# A minibinder against 7,8-dihydroneopterin aldolase

The binder covered a surface of 7,8-dihydroneopterin aldolase from an Eisenbacteria bacterium that is made largely of loops, with helical segments alongside, and that mixes aromatic, aliphatic and charged side chains. All structures and binding outcomes here were model predictions, and experiments might show something different.

Target sequence: MDRMSLVNMVLFPRLGVTEWEKEGVNKVALDLDLYLDMEAAAREDRMSATVDYSEVYTRVQEVSKVRKYHLIESLTHDIVQTVFESFPQVVRVVARLRKKNLPFDANLDHVEVSLDRSR

Starting binder, 87 residues: SREMVLREVEELLEENGRLIEELEKLAEELGDDLAKEKARGARKKYKHLKEIVKGEPSEEKLKRIKRKLNLNIEDVRDMIDFLRKQQ

Computed backbone of the complex, before any changes:
Amino acid sequence: MDRMSLVNMVLFPRLGVTEWEKEGVNKVALDLDLYLDMEAAAREDRMSATVDYSEVYTRVQEVSKVRKYHLIESLTHDIVQTVFESFPQVVRVVARLRKKNLPFDANLDHVEVSLDRSR
Amino acid sequence: SREMVLREVEELLEENGRLIEELEKLAEELGDDLAKEKARGARKKYKHLKEIVKGEPSEEKLKRIKRKLNLNIEDVRDMIDFLRKQQ
């Protein structure tokens, strides 16, 4: 199945955590895979036959700003849901959200949450 | 050595201060509430870490502070870049 990907999309959500120094606006990065049939758009060279990735970007940015999230899983969930609600052509979404600024001292680069959802 | 890590931390404190001030000014100029929130959080982390350094922490604690200061710098830089791309 055909796929459109937005790679390394930077977001600044409000995150609520137990440690005060990690609470607040924190950078996360998102990889977003959108699965849809792109045959008609590819054959006809027509924007109305595909998903507008600039609109996807805008909607994802909006969702990341709408409320405080305690879990990056919840933010990722809301991102997936807004894609399904706003882009009917998309039949499956894989969202990978990563956070580098962790609430504990650890020898790792980042934590990543991956949600894979089909309609 | 502790002395080497301390010098690196002091340099990072100076860089944090400059970049946070830049973000504060940009956030005010744009009237961007999210950017203002980020700047306040970044300054709070900076002040907290600066106070710990004044307490003459161990080399091990200085290394942890160094990592935290680097992350704070990266976040501030990324927000500045993000805001400038939207103009």

The binder met the target with helices 2 and 3. Each variant was built on the best design so far, called the reference, and compared with it. The starting binder was the first reference.

## The contacts around target F12 and W20

With K44L+F82I, binding to the target held about steady, per the model. On helix 2, binder K44 had rested against target W20, whereas the leucine lay against target E23. On helix 3, binder F82 had touched target F12 and Q61, and the smaller isoleucine kept only F12. Neighbours adjusted as well: binder H48 left target W20, while binder K45 picked it up and hydrogen-bonded to target N26. Gains may have offset losses, and neither change was carried forward.

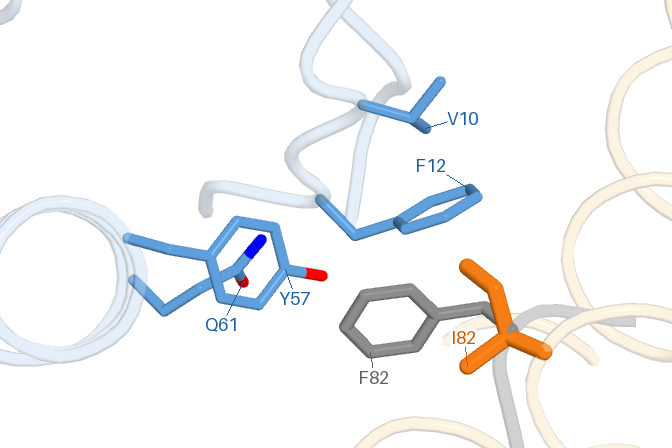
F82I, with the old side chain in gray, the new one in orange, and target V10, F12, Y57 and Q61 in blue. These views use one predicted model apiece and draw its polar contacts as dashes; only those that persist from model to model count as bonds in the text.

For K38Y+M79D, predicted binding went down sharply. Binder K38 had lain against target V25 and hydrogen-bonded to its backbone, and binder M79 had touched target F12. The variant could not be placed reliably on the target, so its contacts were unknown. A bulky ring might have fitted poorly in place of the lysine, and a carboxylate is costly to bury beside a phenylalanine, but neither change could be singled out. Both were dropped.

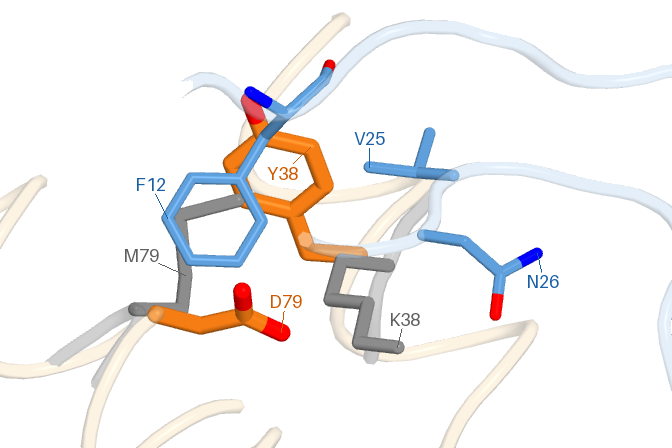
K38Y+M79D laid onto the earlier design's pose, with target F12, V25 and N26.

## Helix 3 and the target loop from K100 to D105

The R67P variant was predicted to bind on par with the reference. Binder R67 had formed a salt bridge with target D105, and the proline made no lasting contact. Further along, binder F82 traded target Q61 for V10. Proline usually strains a helix, yet no clear cost appeared, which suggested that this salt bridge contributed little. The reference stayed as it was.

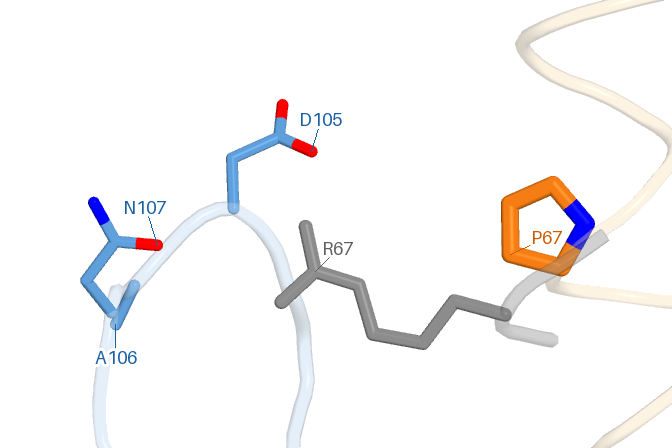
R67P beside target D105, A106 and N107.

When L71H+M79V was applied, computed binding stayed about flat. Binder position 71 only grazed target N101 with either side chain, and valine at 79 preserved the nonpolar contact with target F12. The binder shifted, bringing its K38 to target F12 and P13 and its G41 into a backbone hydrogen bond with target G24. Among the losses was the salt bridge from binder E74 to target K100. The exchange appeared roughly even, and the pair was not kept.

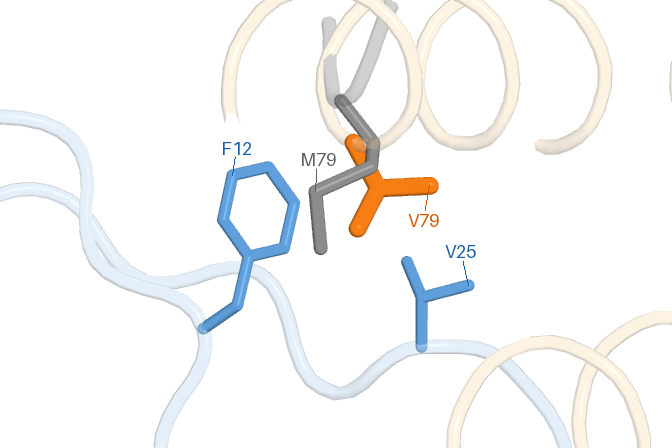
M79V beside target F12 and V25.

Introducing R67L gave no real shift in predicted binding. Like proline, leucine gave up the salt bridge to target D105 and found no steady partner. The bridge from binder E74 to target K100 also disappeared. Salt bridges open to water often add little, because the separated charges are already well solvated, and that may have applied here. The reference retained R67.

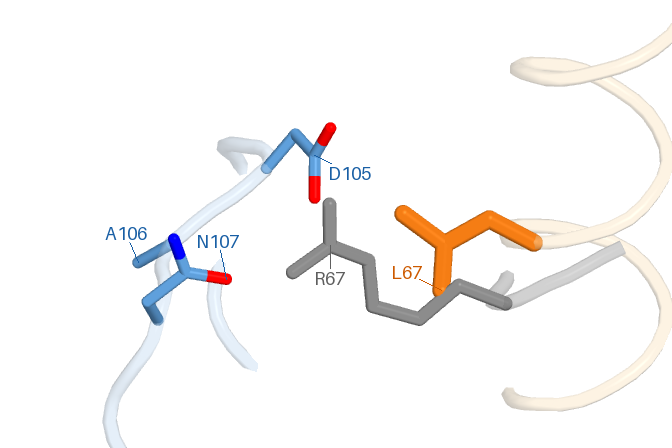
R67L with target D105, A106 and N107.

With R64A, binding held roughly level in the model. Binder R64 had lain against target D105 and paired with its charge, while alanine was too short to maintain contact. Binder R67 offered a second arginine to the same aspartate, so either one may have been dispensable alone. The change was not kept.

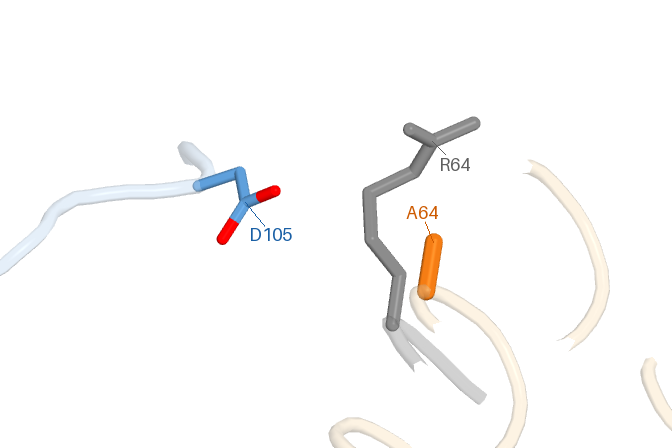
R64A near target D105.

For K68Q, predicted binding stayed about where it was. The salt bridge from binder K68 to target E21 gave way to a glancing contact between the glutamine and target N101, and binder H48 came off target W20. This ion pair, too, seemed to carry little weight. The starting binder remained the reference.

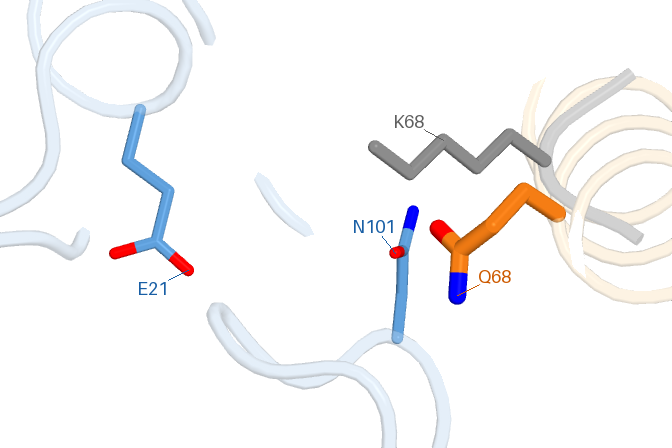
K68Q with target E21 and N101.

## Helix 2 and the target stretch from F12 to V25

The L34K variant was predicted to bind more weakly than the reference. Binder L34 had nestled among target R14, V25 and K65. The lysine kept V25, touched target F12 and hydrogen-bonded to its backbone, but lost both basic neighbours. Placing a positive charge near those residues plausibly cost more than the hydrogen bond returned. The change was dropped.

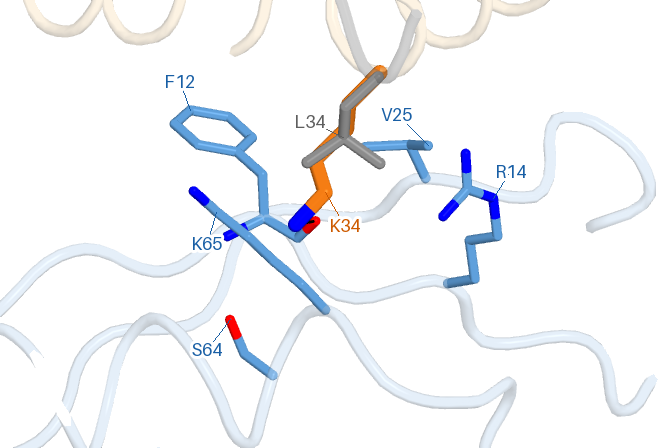
L34K among target F12, R14, V25, S64 and K65.

When L34Y was applied, computed binding went up by a large margin. Of the leucine's target partners, R14, V25 and K65, the tyrosine kept K65, and it added a hydrogen bond to the backbone of target F12. The binder also shifted, so that its K38 lay against target F12 and bonded to the backbones of F12 and P13. Tyrosine offers a broad ring and a hydrogen-bonding tip without a charge, which probably suited this basic patch. L34Y became the reference.

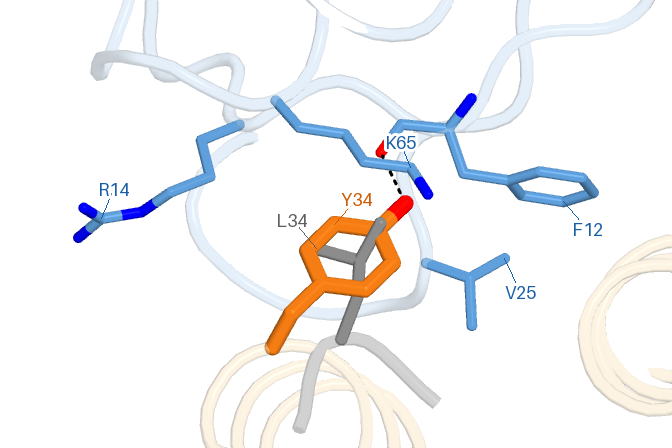
L34Y among target F12, R14, V25 and K65.

Introducing A42D+M79F produced no clear shift in modelled binding. Binder A42 had skimmed target G24 and V25, and the aspartate held no contact. Binder M79 had touched target F12 and V25 in this reference, and the phenylalanine kept F12 alone. Binder K38 lost its links to target F12 and P13, perhaps balanced by binder Y34 and E37 settling against target V25 and binder K45 bonding to target N26. Neither change was kept.

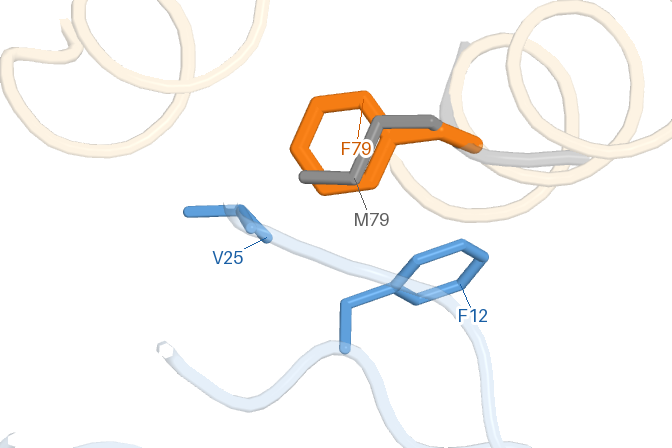
M79F beside target F12 and V25.

With E37D+H48E, binding rose, per the model. The shorter acid at binder position 37 preserved the salt bridge to target R14. Binder H48 had no stable contact in the reference, whereas the glutamate lay against target W20 and hydrogen-bonded to it. A tryptophan's ring NH is a natural partner for a carboxylate. Binder K45 also engaged W20 and its backbone, and binder K38 bonded to the backbone of target G24, although binder G41 lost its bond there and salt bridges from binder R64 and D75 lapsed. The closer hold on W20 was a plausible cause, but neither change was tested alone. Both joined L34Y in the new reference.

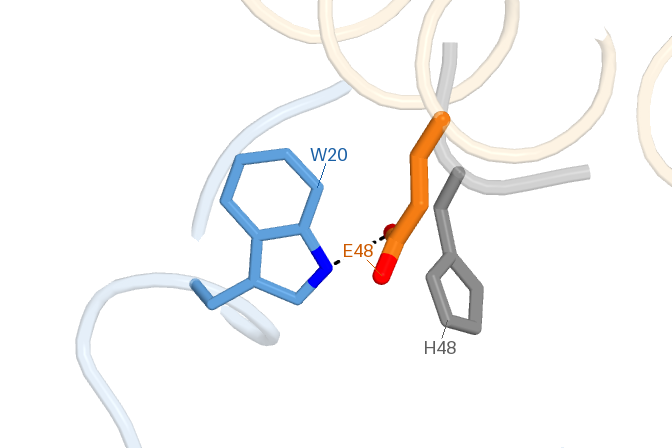
H48E beside target W20.

## Helix 3 across target N101, K27 and F12

For N72D, predicted binding went down steeply. Binder N72 had hydrogen-bonded to target N101, and so did the aspartate. Binder D75 no longer rested against N101, and binder K45 lost its bond to the backbone of target W20, while salt bridges to target D105 and K27 returned. These contacts did not readily explain so large a drop. One possibility was the cost of partly burying another charge near binder D75. The change was discarded.

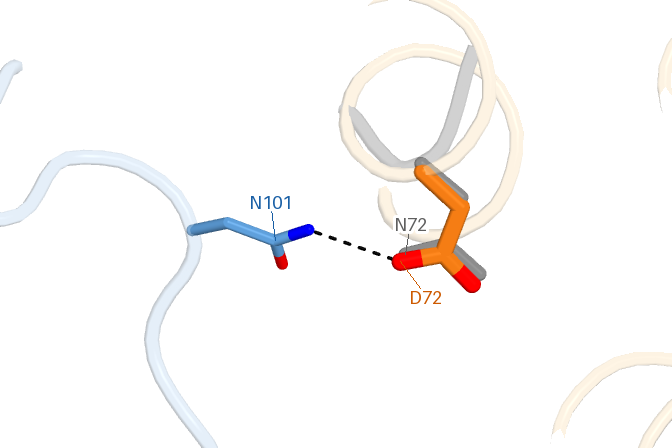
N72D beside target N101.

The F82I variant was predicted to bind far more weakly than the reference. The phenylalanine had spanned target F12 and Q61, while the isoleucine touched target V10 and F12, and binder D75 eased away from target N101. The same change had been tolerated alongside K44L in the starting binder. The ring may therefore have mattered more in the shifted pose, or K44L may have masked its loss. The reference retained F82.

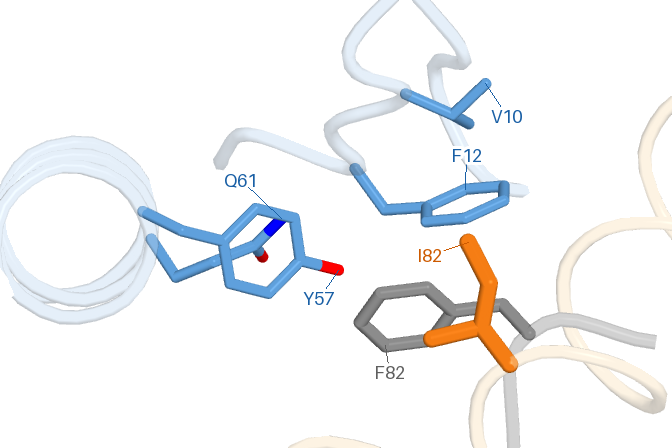
F82I with target V10, F12, Y57 and Q61.

When E48V+M79R was applied, computed binding fell a long way. Valine still touched target W20 but could not supply the glutamate's hydrogen bond, and binder K45 lost its bond to the W20 backbone. Arginine lay against target F12 and V25 as methionine had, bringing a charge to a nonpolar patch. Either change could have accounted for the loss, and both were dropped.

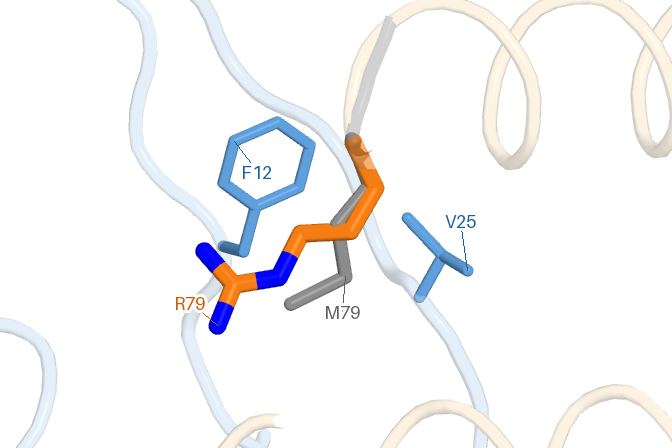
M79R beside target F12 and V25.

Introducing R67F+D75N brought a large decline in predicted binding. Phenylalanine replaced the salt bridge to target D105 with simple contact against target F104 and D105. Binder D75 had fitted among target V25, K27 and N101, hydrogen-bonding to N101. The asparagine kept that bond and added others to the backbones of V25 and K27, but stayed snug only against V25. Binder K38 lost its own bond to the V25 backbone and no longer rested on target F12. Earlier tolerance at position 67 cast suspicion on D75N, though it was not isolated. The pair was not kept.

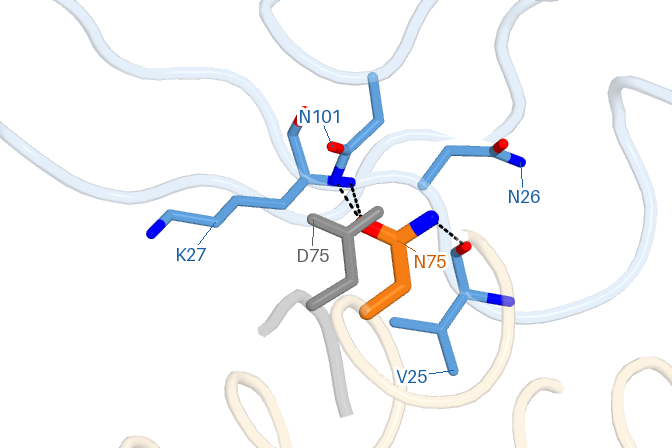
D75N among target V25, N26, K27 and N101.

## Helix 2 beside target R14 and K65

With Y34R+D37L, binding dropped heavily, per the model. Binder Y34 had lain against target R14 and K65 and bonded to the backbone of target F12. The arginine engaged only K65, including its backbone. Leucine at binder position 37 gave up the salt bridge to target R14 and merely brushed target E23, and binder K45 and E48 lost their hydrogen bonds to target W20. Adding a positive charge while removing a negative one probably ill suited this basic patch. Both changes were dropped.

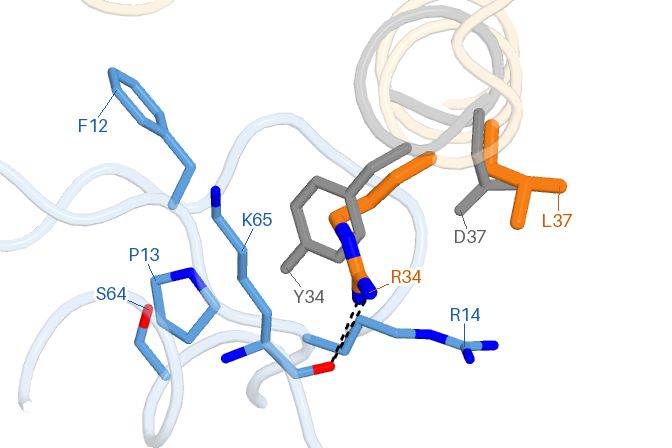
Y34R+D37L with target F12, P13, R14, S64 and K65.

For Y34R alone, predicted binding also went down sharply. The arginine kept the tyrosine's bond to the backbone of target F12 and touched target F12, V25 and K65, but left target R14. The binder shifted, and its K38 lost hold of target F12 and P13. As with L34K, the backbone bond was evidently not enough when it came from a flexible, positively charged side chain. The reference retained Y34.

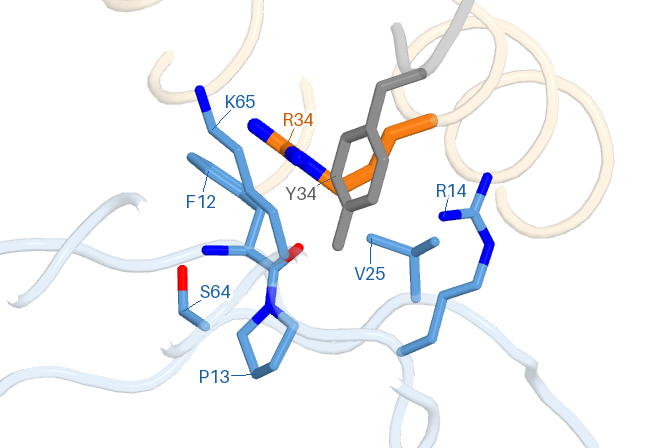
Y34R among target F12, P13, R14, V25, S64 and K65.

## The whole interface

The best design was L34Y+E37D+H48E. It was predicted to bind far better than the starting binder, and its interface was modelled with confidence.

Final sequence: SREMVLREVEELLEENGRLIEELEKLAEELGDDYAKDKARGARKKYKELKEIVKGEPSEEKLKRIKRKLNLNIEDVRDMIDFLRKQQ

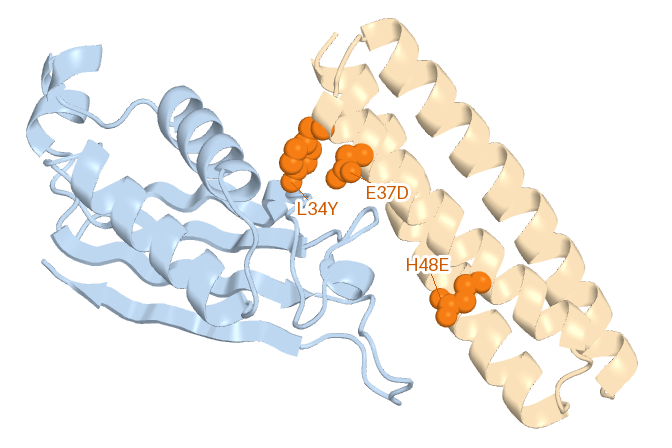
The final complex, with the target in pale blue, the binder in pale orange, and side chains that differ from the start as orange spheres.

On helix 2, the predictions most clearly favored tyrosine at binder position 34, an uncharged ring that lay against target R14 and K65 and bonded to the backbone of target F12. Beside it, binder K38 bonded to the backbones of target F12, P13, G24 and V25. Aspartate at 37 and glutamate at 48 were favored as a pair, facing target R14 and W20 respectively.

On helix 3, the predictions favored a neutral amide at binder position 72 against target N101 and, in the final setting, phenylalanine at 82 against target F12 and Q61. Paired changes suggested, less firmly, keeping aspartate at 75 and a nonpolar side chain at 79. The salt bridges from binder R64, R67 and K68 were each dispensable in the starting design.

The predictions argued against a positive charge at binder position 34, an acid at 72, and possibly either charge at 79. Extra hydrogen bonds or salt bridges did not by themselves improve predicted binding, which appeared to depend on side chains whose shape and charge matched the surrounding target surface.